# An antibody Fv against a molybdopterin synthase sulfur carrier subunit

The binder covered a mixed surface of strands and loops on the molybdopterin synthase sulfur carrier subunit from Verrucomicrobiota. Its light chain lay over a largely hydrophobic patch, while its heavy chain reached across a polar loop bearing asparagine, histidine and glutamate.

Target sequence: MQITILYFAQLAELAGKTEEQRHVDSSSVEQLYHSLKEDYTFPHSFDAIQVAINHELTPEGRPLQDGDTLTFLPPMTGG

Starting Fv: VH: QVQLKESGPGLVAPSQSLSITCTVSGFSLTSASVNWVRQPPGKGLEWLGMINLKGNESYNSALKSRLSISKDNSKSQVFLKMNSLHTDDTARYYCARTPIIAADYWGQGTTLTVSS VL: DIQMTQSPASLSASVGETVTITCRASGNIRNVVAWYQQKQGKSPQLLVYYMATLADGVPSRFSGSGSGTQYSLKINSLQPEDFGSYYCQHTYETPYTFGGGTKLEIK

The predicted pose of the binder on its target:
């Protein structure tokens, strides 16, 4: 399936881009995050980040679907 | 460059229906959600509902039975419909772009008066 | 549904003072809170989102803080252009409710 990934704030700096498309075989958001964390050296564990699917916060999570736009929101440190 | 503009009827009688059109420019409706918010005279902001970039809608729980939001991506238009109007529905109605978790651009709003 | 209780409802302060506006959520919103400024006769404008991220062009005298259910907007060194109304909103889960607002009057 094809997923659009939008990178937010610190994660965009670390990825070197604001947007990316990936083909993924798993519908697991967590598996996708772990792959990106390894690729770009993101410092946050999955339980410390929040996920938005199609620009809506999805706190319960759900399986990815083809054509989803996925955004990872890092924890705020200035709080 | 990003703009949203609401247009509506201005004055409507009680029990009738409201239709407001939000016309957008400078972005695609497939790249951001649009939210509808109203503000009665001298009062605060009330979230009415939204339509996301995939066309899925969500509504204010208290108003859900009277509201309908739809869009036409090719015309860059979002539509708000509200049935069974009351005088309490008198307000300024806004559409706002929500690219991620917050509304970064707002229309100027359009005033609806519900009066006999 | 998560409700936002905003306080104070109104506030008077002098130029140069520091003021704080608070919002309490009826459930944990995990920092997914935004703050808007609305000047009289104008549309709302985004100030802060995701608890503490300033929107583009917003002066650094504005800051957001909080966690869990308690959130604050702080305005340091108040300026004449800061008068108006302020609203918090959560976008953690629908419905995306607003706080009742705070009217800030400059003495």
């Amino acid at each position: 399936m094809q997923i659009t990934i939008l990178y937010f704030a610190q994660l965009a700096e670390l990825a070197g881009k604001t947007e990316e498309q990936r083909h993924v075989d798993s519908s697991s958001v967590e598996q996708l995050y772990h792959s990106l964390k390894e690729d770009y050296t993101f410092p946050h564990s999955f339980d410390a980040i929040q996920v938005a699917i199609n620009h809506e916060l999805t706190p319960e999570g759900r399986p990815l679907q083809d054509g989803d736009t996925l955004t990872f929101l890092p924890p705020m440190t200035g709080g | 460059q990003v703009q949203l503009k609401e247009s509506g009827p201005g004055l409507v009688a009680p029990s009738q229906s409201l239709s407001i059109t939000c016309t957008v420019s400078g972005f695609s409706l497939t790249s951001a959600s649009v939210n509808w918010v109203r503000q009665p005279p001298g009062k605060g902001l009330e979230w009415l509902g939204m339509i996301n970039l995939k066309g899925n809608e969500s509504y204010n729980s208290a108003l859900k039975s009277r509201l309908s939001i739809s869009k036409d991506n090719s015309k860059s238009q979002v539509f708000l419909k509200m049935n069974s109007l009351h005088t309490d529905d008198t307000a300024r109605y806004y559409c706002a772009r929500t690219p991620i978790i917050a509304a970064d651009y707002w229309g100027q709003g359009t005033t609806l008066t519900v009066s006999s | 549904d998560i409700q936002m209780t905003q306080s104070p409802a109104s506030l008077s302060a002098s130029v140069g003072e520091t003021v704080t506006i608070t919002c309490r959520a009826s459930g944990n919103i995990r920092n997914v809170v935004a703050w808007y400024q609305q000047k009289q006769g104008k549309s709302p404008q985004l100030l802060v989102y995701y608890m503490a991220t300033l929107a583009d062009g917003v002066p650094s005298r504005f800051s957001g803080s909080g966690s869990g259910t308690q959130y604050s907007l702080k305005i340091n060194s108040l300026q004449p252009e800061d008068f108006g109304s302020y609203y918090c909103q959560h976008t953690y889960e629908t419905p995306y409710t607003f706080g009742g607002g705070t009217k800030l009057e400059i003495k």

Residues are numbered sequentially along each chain, not by an antibody scheme. All structures and effects were computed, and nothing was measured in the laboratory. Each step was compared with the parent, the best design up to that point.

## CDR-H3 and the light-chain contact patch

In step 1, heavy-chain Pro99Tyr was predicted to bind far more tightly, and it became the parent. Proline had offered a backbone hydrogen bond to target His55, whereas tyrosine packed against both His55 and Leu6. Heavy-chain Ile100 took over the backbone bond, though it lost target Phe8. Heavy-chain Lys54 also gained a salt bridge to target Asp68. The larger ring probably covered surface that proline could not reach, and removing proline may have let the loop settle differently.

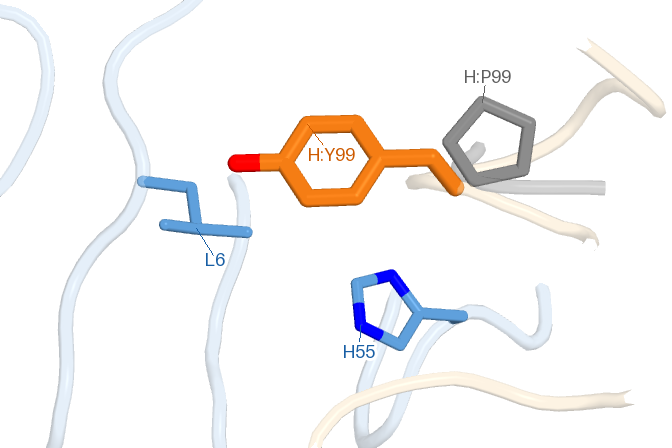
Heavy-chain Pro99Tyr beside target Leu6 and His55, with the old side chain gray, the new one orange and target residues blue. Dashes in these pictures mark polar contacts in a single prediction; the text counts only contacts that most of the models share.

Step 2, light-chain Tyr50Arg in CDR-L2, was predicted to be severely damaging. Arginine preserved the hydrogen bonds to target Gln50 and the backbone of Leu73 and Pro74, along with packing on Leu73, but lost Phe8 and Met76. A flexible, charged side chain appeared to be a poor substitute for a ring on this hydrophobic patch.

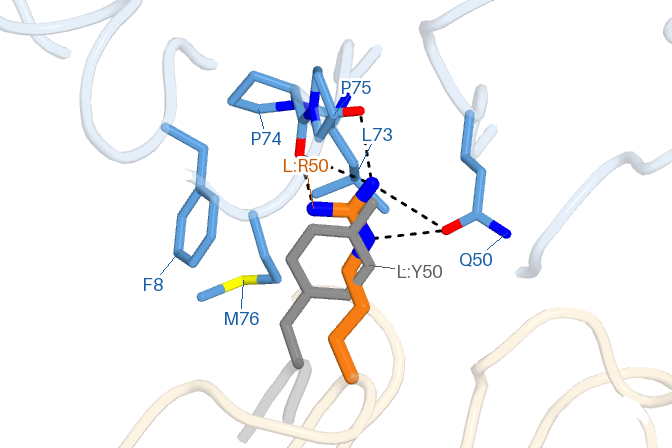
Light-chain Tyr50Arg among target Phe8, Gln50, Leu73, Pro74 and Met76.

Step 3 paired heavy-chain Ser33Asn with light-chain Thr53Val and was predicted to be advantageous, so both were carried forward. In CDR-H1, serine had only grazed target Asn54 and His55, while the longer asparagine hydrogen-bonded to the Asn54 backbone. In CDR-L2, valine kept threonine's contact with target Phe8 and added Met76, as suits a methyl replacing a hydroxyl beside nonpolar residues. Either mutation, or both, could have supplied the gain.

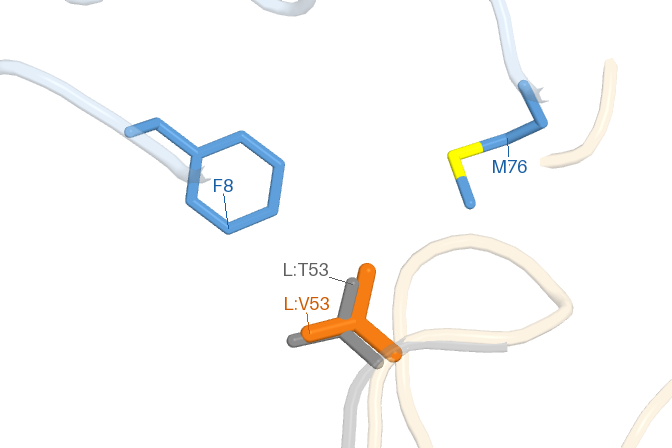
Light-chain Thr53Val next to target Phe8 and Met76.

Heavy-chain Ala103Met, in step 4, was predicted to be tolerated without benefit, and the parent stayed. Neither side chain at this CDR-H3 position made a lasting contact with the target.

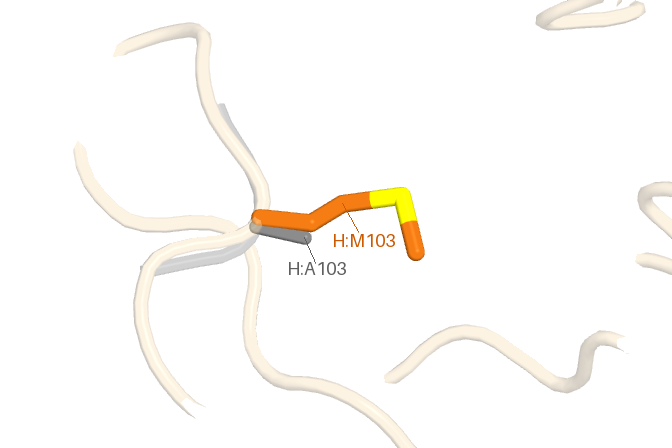
Heavy-chain Ala103Met, with no target residue near enough to be drawn.

For the adjacent heavy-chain Ala102Arg in step 5, predicted binding was about the same. Arginine, like alanine, had no stable target contact. Other contacts shifted with no net effect: heavy-chain Ile100 gained target Leu6, for example, while heavy-chain Ile101 lost target Leu73.

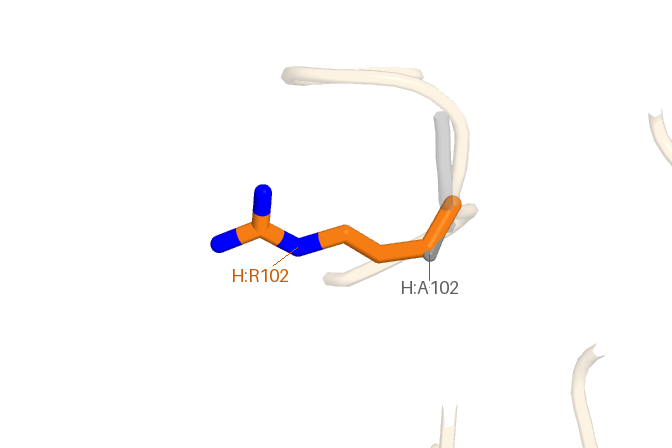
Heavy-chain Ala102Arg, shown without target residues because none lies close.

## The heavy-chain loops and their light-chain neighbors

Step 6, heavy-chain Ser31Thr in CDR-H1, was predicted to be neutral. Both residues bonded to target His55 through their own backbone, which the added methyl did not appear to disturb.

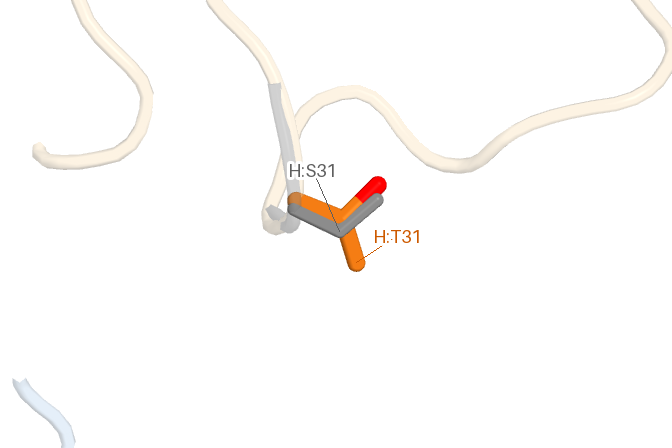
Heavy-chain Ser31Thr, with no target residue within drawing range.

The combination of heavy-chain Ile100Asp and light-chain Tyr50Arg in step 7 was predicted to bind far worse. No reliable pose emerged, so the new contacts were unknown. In the parent, the isoleucine had packed on target Thr71 and the tyrosine on Phe8, Leu73 and Met76. Placing charges at both sites was plausibly costly, but Tyr50Arg alone had already been severely damaging, leaving the aspartate's share unresolved.

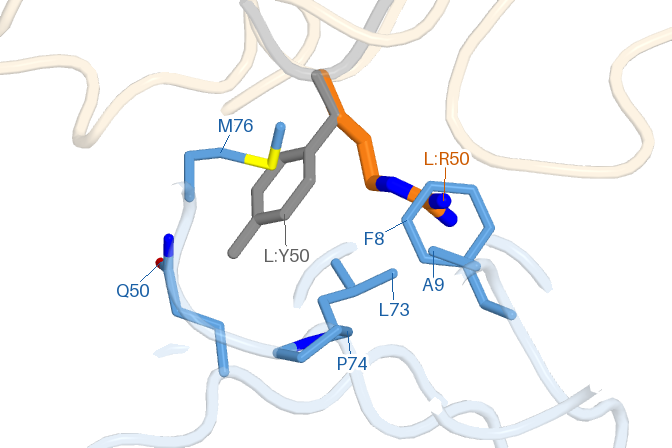
Light-chain Tyr50Arg, laid onto the parent's pose near target Phe8, Gln50, Leu73 and Met76.

Step 8, the reversion heavy-chain Tyr99Pro, was predicted to bind much more weakly. Proline recovered its backbone bond to target His55 but gave up the packing on Leu6 and His55. Heavy-chain Ile100 lost target His55 and Thr71, and heavy-chain Ile101 lost target Leu73. Tyrosine therefore seemed to support the fit of neighboring CDR-H3 residues as well as making its own contacts.

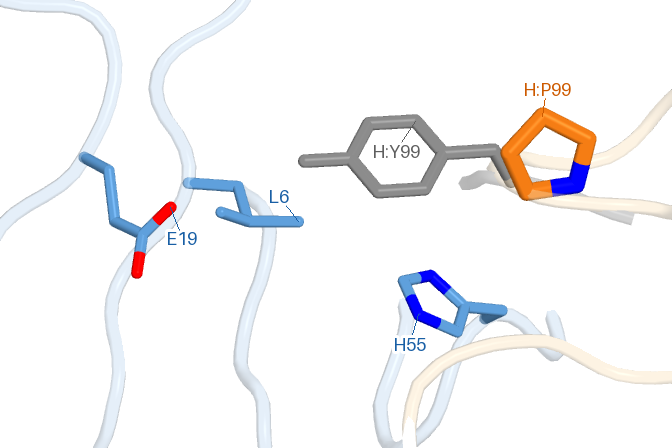
Heavy-chain Tyr99Pro with target Leu6, Glu19 and His55.

Heavy-chain Glu57Thr in step 9 was predicted to make little difference. This CDR-H2 position had no persistent target contact with or without its negative charge.

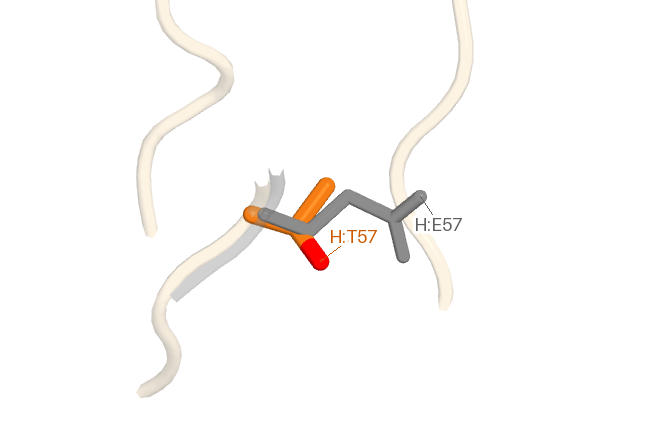
Heavy-chain Glu57Thr, too far from the target for any target residue to be drawn.

In step 10, light-chain Val32Arg/Tyr50Asp was predicted to be highly damaging. The complex could not be modelled with confidence. The valine, in CDR-L1, had rested against target Leu57, and the tyrosine had covered the patch around target Leu73. Charged groups probably suited these nonpolar surfaces badly, although the two effects could not be separated.

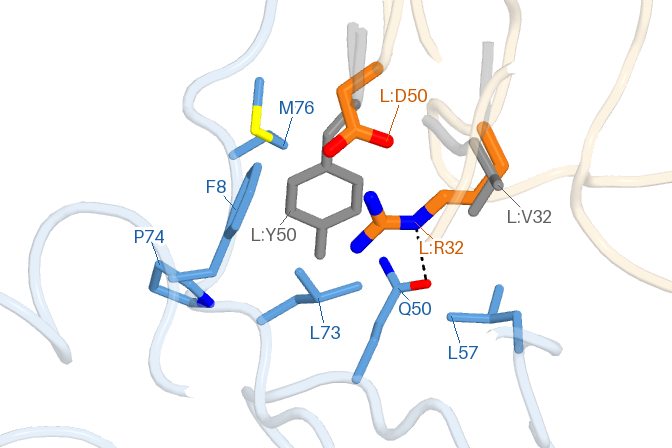
Light-chain Val32Arg/Tyr50Asp with target Phe8, Gln50, Leu57, Leu73 and Met76.

Step 11, heavy-chain Ser31Asn, left predicted binding essentially unchanged. The backbone bond to target His55 persisted, and a new contact between light-chain Met51 and target Gly78 brought no evident benefit.

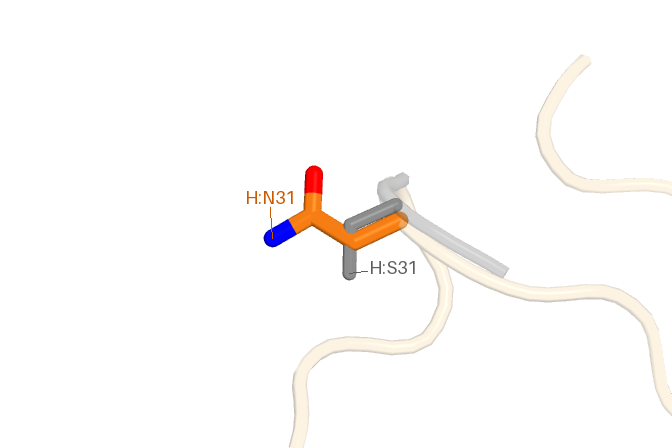
Heavy-chain Ser31Asn, with no target residue close enough to show.

## CDR-H1, CDR-H2 and the flanking contacts

Step 12 combined heavy-chain Asn33Tyr with light-chain Tyr50Trp and was predicted to bind worse. The new heavy-chain tyrosine packed on target His55 and Glu56 but gave up the bond to the Asn54 backbone, and heavy-chain Met50 lost target Glu56. Tryptophan retained the hydrophobic contacts and the bond to target Pro74, but no longer hydrogen-bonded to Gln50 or Leu73. The added bulk may not have repaid the lost bonds, though neither mutation was tested alone.

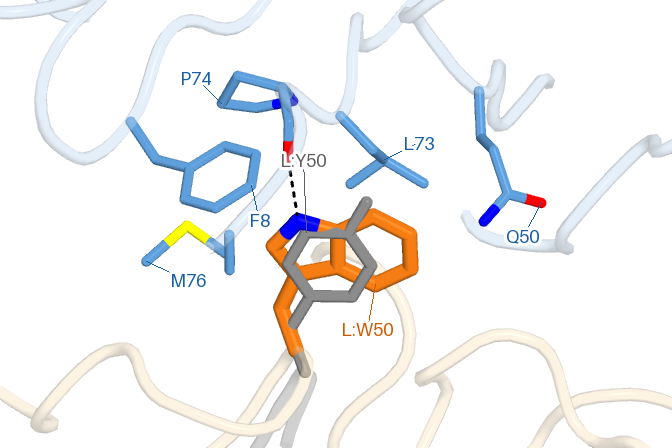
Light-chain Tyr50Trp against target Phe8, Gln50, Leu73, Pro74 and Met76.

Weaker binding was predicted for heavy-chain Leu53Pro in step 13. Proline still touched target Asn54, as leucine had. However, heavy-chain Asn33 switched its hydrogen bond from the backbone of target Asn54 to that of His55, and light-chain Val53 lost target Phe8. The constrained proline backbone may have altered CDR-H2 enough to shift the wider fit.

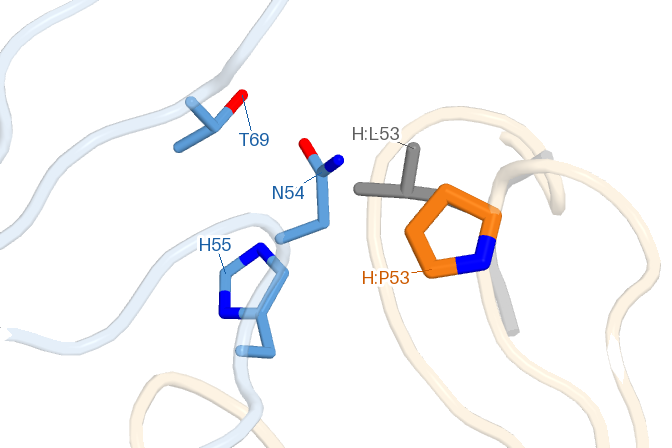
Heavy-chain Leu53Pro near target Asn54, His55 and Thr69.

Heavy-chain Asn52Ile/Ile100Val, in step 14, was predicted to be damaging. Isoleucine replaced a hydrogen bond to target Glu56 with simple packing, while valine maintained the contacts with target His55 and Thr71. Light-chain Tyr50 also lost its bond to the target Leu73 backbone. Removing a polar partner from the glutamate was a plausible cause, but the smaller valine could also have contributed.

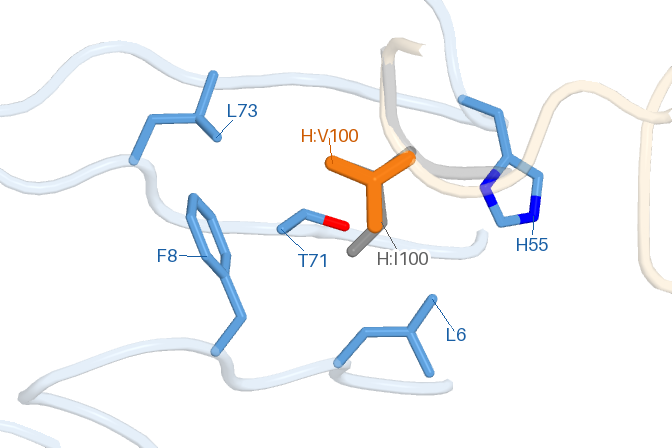
Heavy-chain Ile100Val with target Leu6, Phe8, His55, Thr71 and Leu73.

Step 15, heavy-chain Lys54Gln, was predicted to be tolerated. The salt bridge to target Asp68 disappeared, and glutamine only brushed Asn54, Gln65 and Asp68. The bridge apparently contributed little, as is common for charge pairs exposed to water.

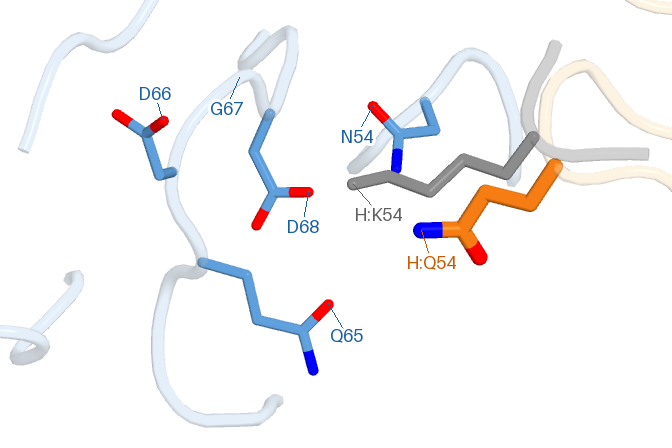
Heavy-chain Lys54Gln beside target Asn54, Gln65 and Asp68.

In step 16, heavy-chain Ser31Asp together with light-chain Arg30Ser was predicted to bind about as well as the parent. The heavy-chain position kept its bond to target His55, and the light-chain position, in CDR-L1, kept its bond to target Gln50. Both bonds came from the binder's backbone, which probably explains the indifference to charge.

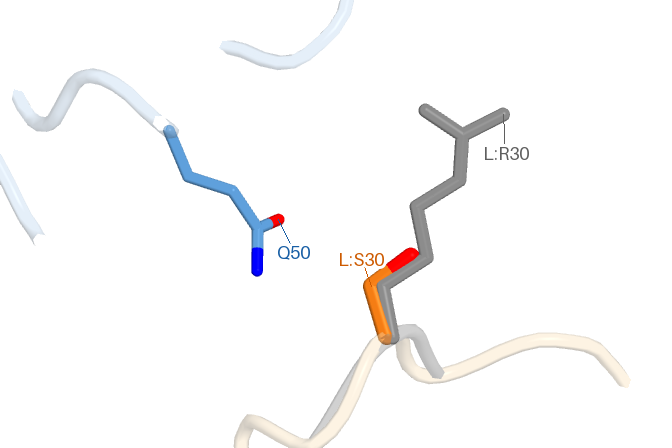
Light-chain Arg30Ser next to target Gln50.

Heavy-chain Ser31Gln in step 17 was predicted to be neutral. The longer side chain added no contact, and the backbone bond to target His55 remained, as it had with threonine, asparagine and aspartate.

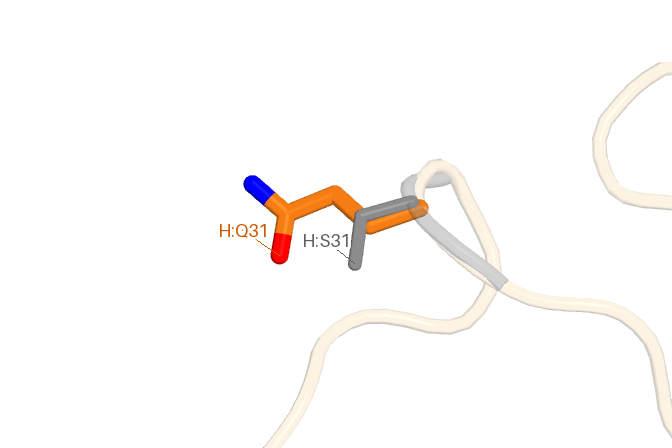
Heavy-chain Ser31Gln, with no target residue near enough to appear.

For heavy-chain Lys54Arg in step 18, no appreciable change in binding was predicted. Arginine kept the salt bridge to target Asp68 and added a bond to the Asp66 backbone, but came close to the like-charged target Arg62. These effects may have cancelled, or, as the glutamine result suggested, the position may simply have mattered little.

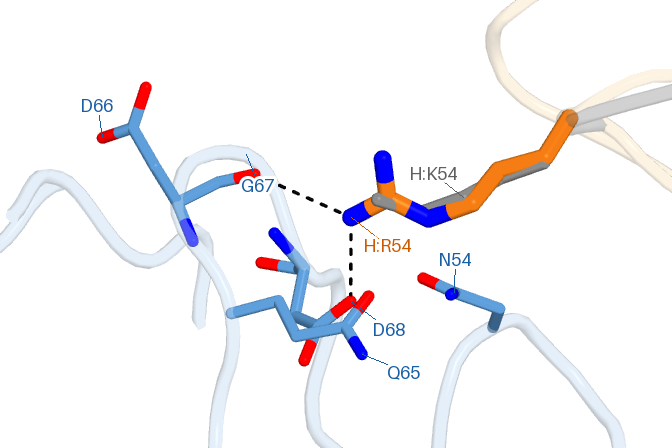
Heavy-chain Lys54Arg beside target Asn54, Gln65, Asp66, Gly67 and Asp68.

## The interface as a whole

The best design was the one from step 3, carrying heavy-chain Ser33Asn/Pro99Tyr and light-chain Thr53Val. It had a confidently modelled interface and was predicted to bind far more tightly than the starting Fv.

Final Fv: VH: QVQLKESGPGLVAPSQSLSITCTVSGFSLTSANVNWVRQPPGKGLEWLGMINLKGNESYNSALKSRLSISKDNSKSQVFLKMNSLHTDDTARYYCARTYIIAADYWGQGTTLTVSS VL: DIQMTQSPASLSASVGETVTITCRASGNIRNVVAWYQQKQGKSPQLLVYYMAVLADGVPSRFSGSGSGTQYSLKINSLQPEDFGSYYCQHTYETPYTFGGGTKLEIK

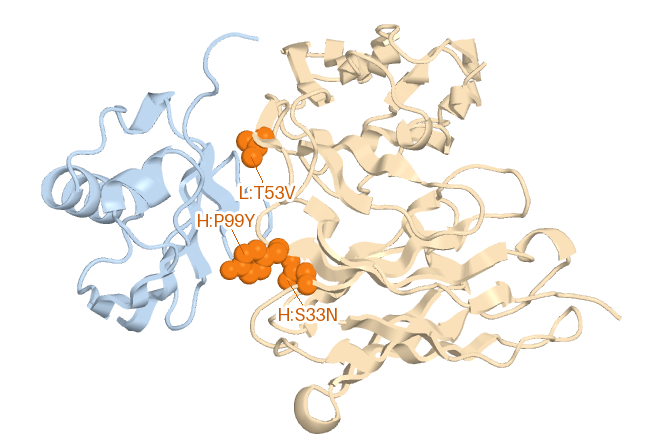
The final complex, with the target pale blue, the binder pale orange and side chains that differ from the start as orange spheres.

The predictions most clearly favored two tyrosines: heavy-chain Tyr99 against target Leu6 and His55, and light-chain Tyr50, which covered target Phe8, Leu73 and Met76 while forming hydrogen bonds. Evidence from paired mutations, which was less certain, favored nonpolar side chains at heavy-chain 100 and light-chain 32 and 53. It also favored asparagines at heavy-chain 33 and 52, bonding to the target's Asn54 backbone and Glu56 side chain, respectively.

Heavy-chain 31, 54, 57, 102 and 103 and light-chain 30 accepted the replacements tried without predicted gain. The predictions argued against proline at heavy-chain 53 or 99, charge on the hydrophobic patch and, more tentatively, bulky or nonpolar replacements for the two asparagines.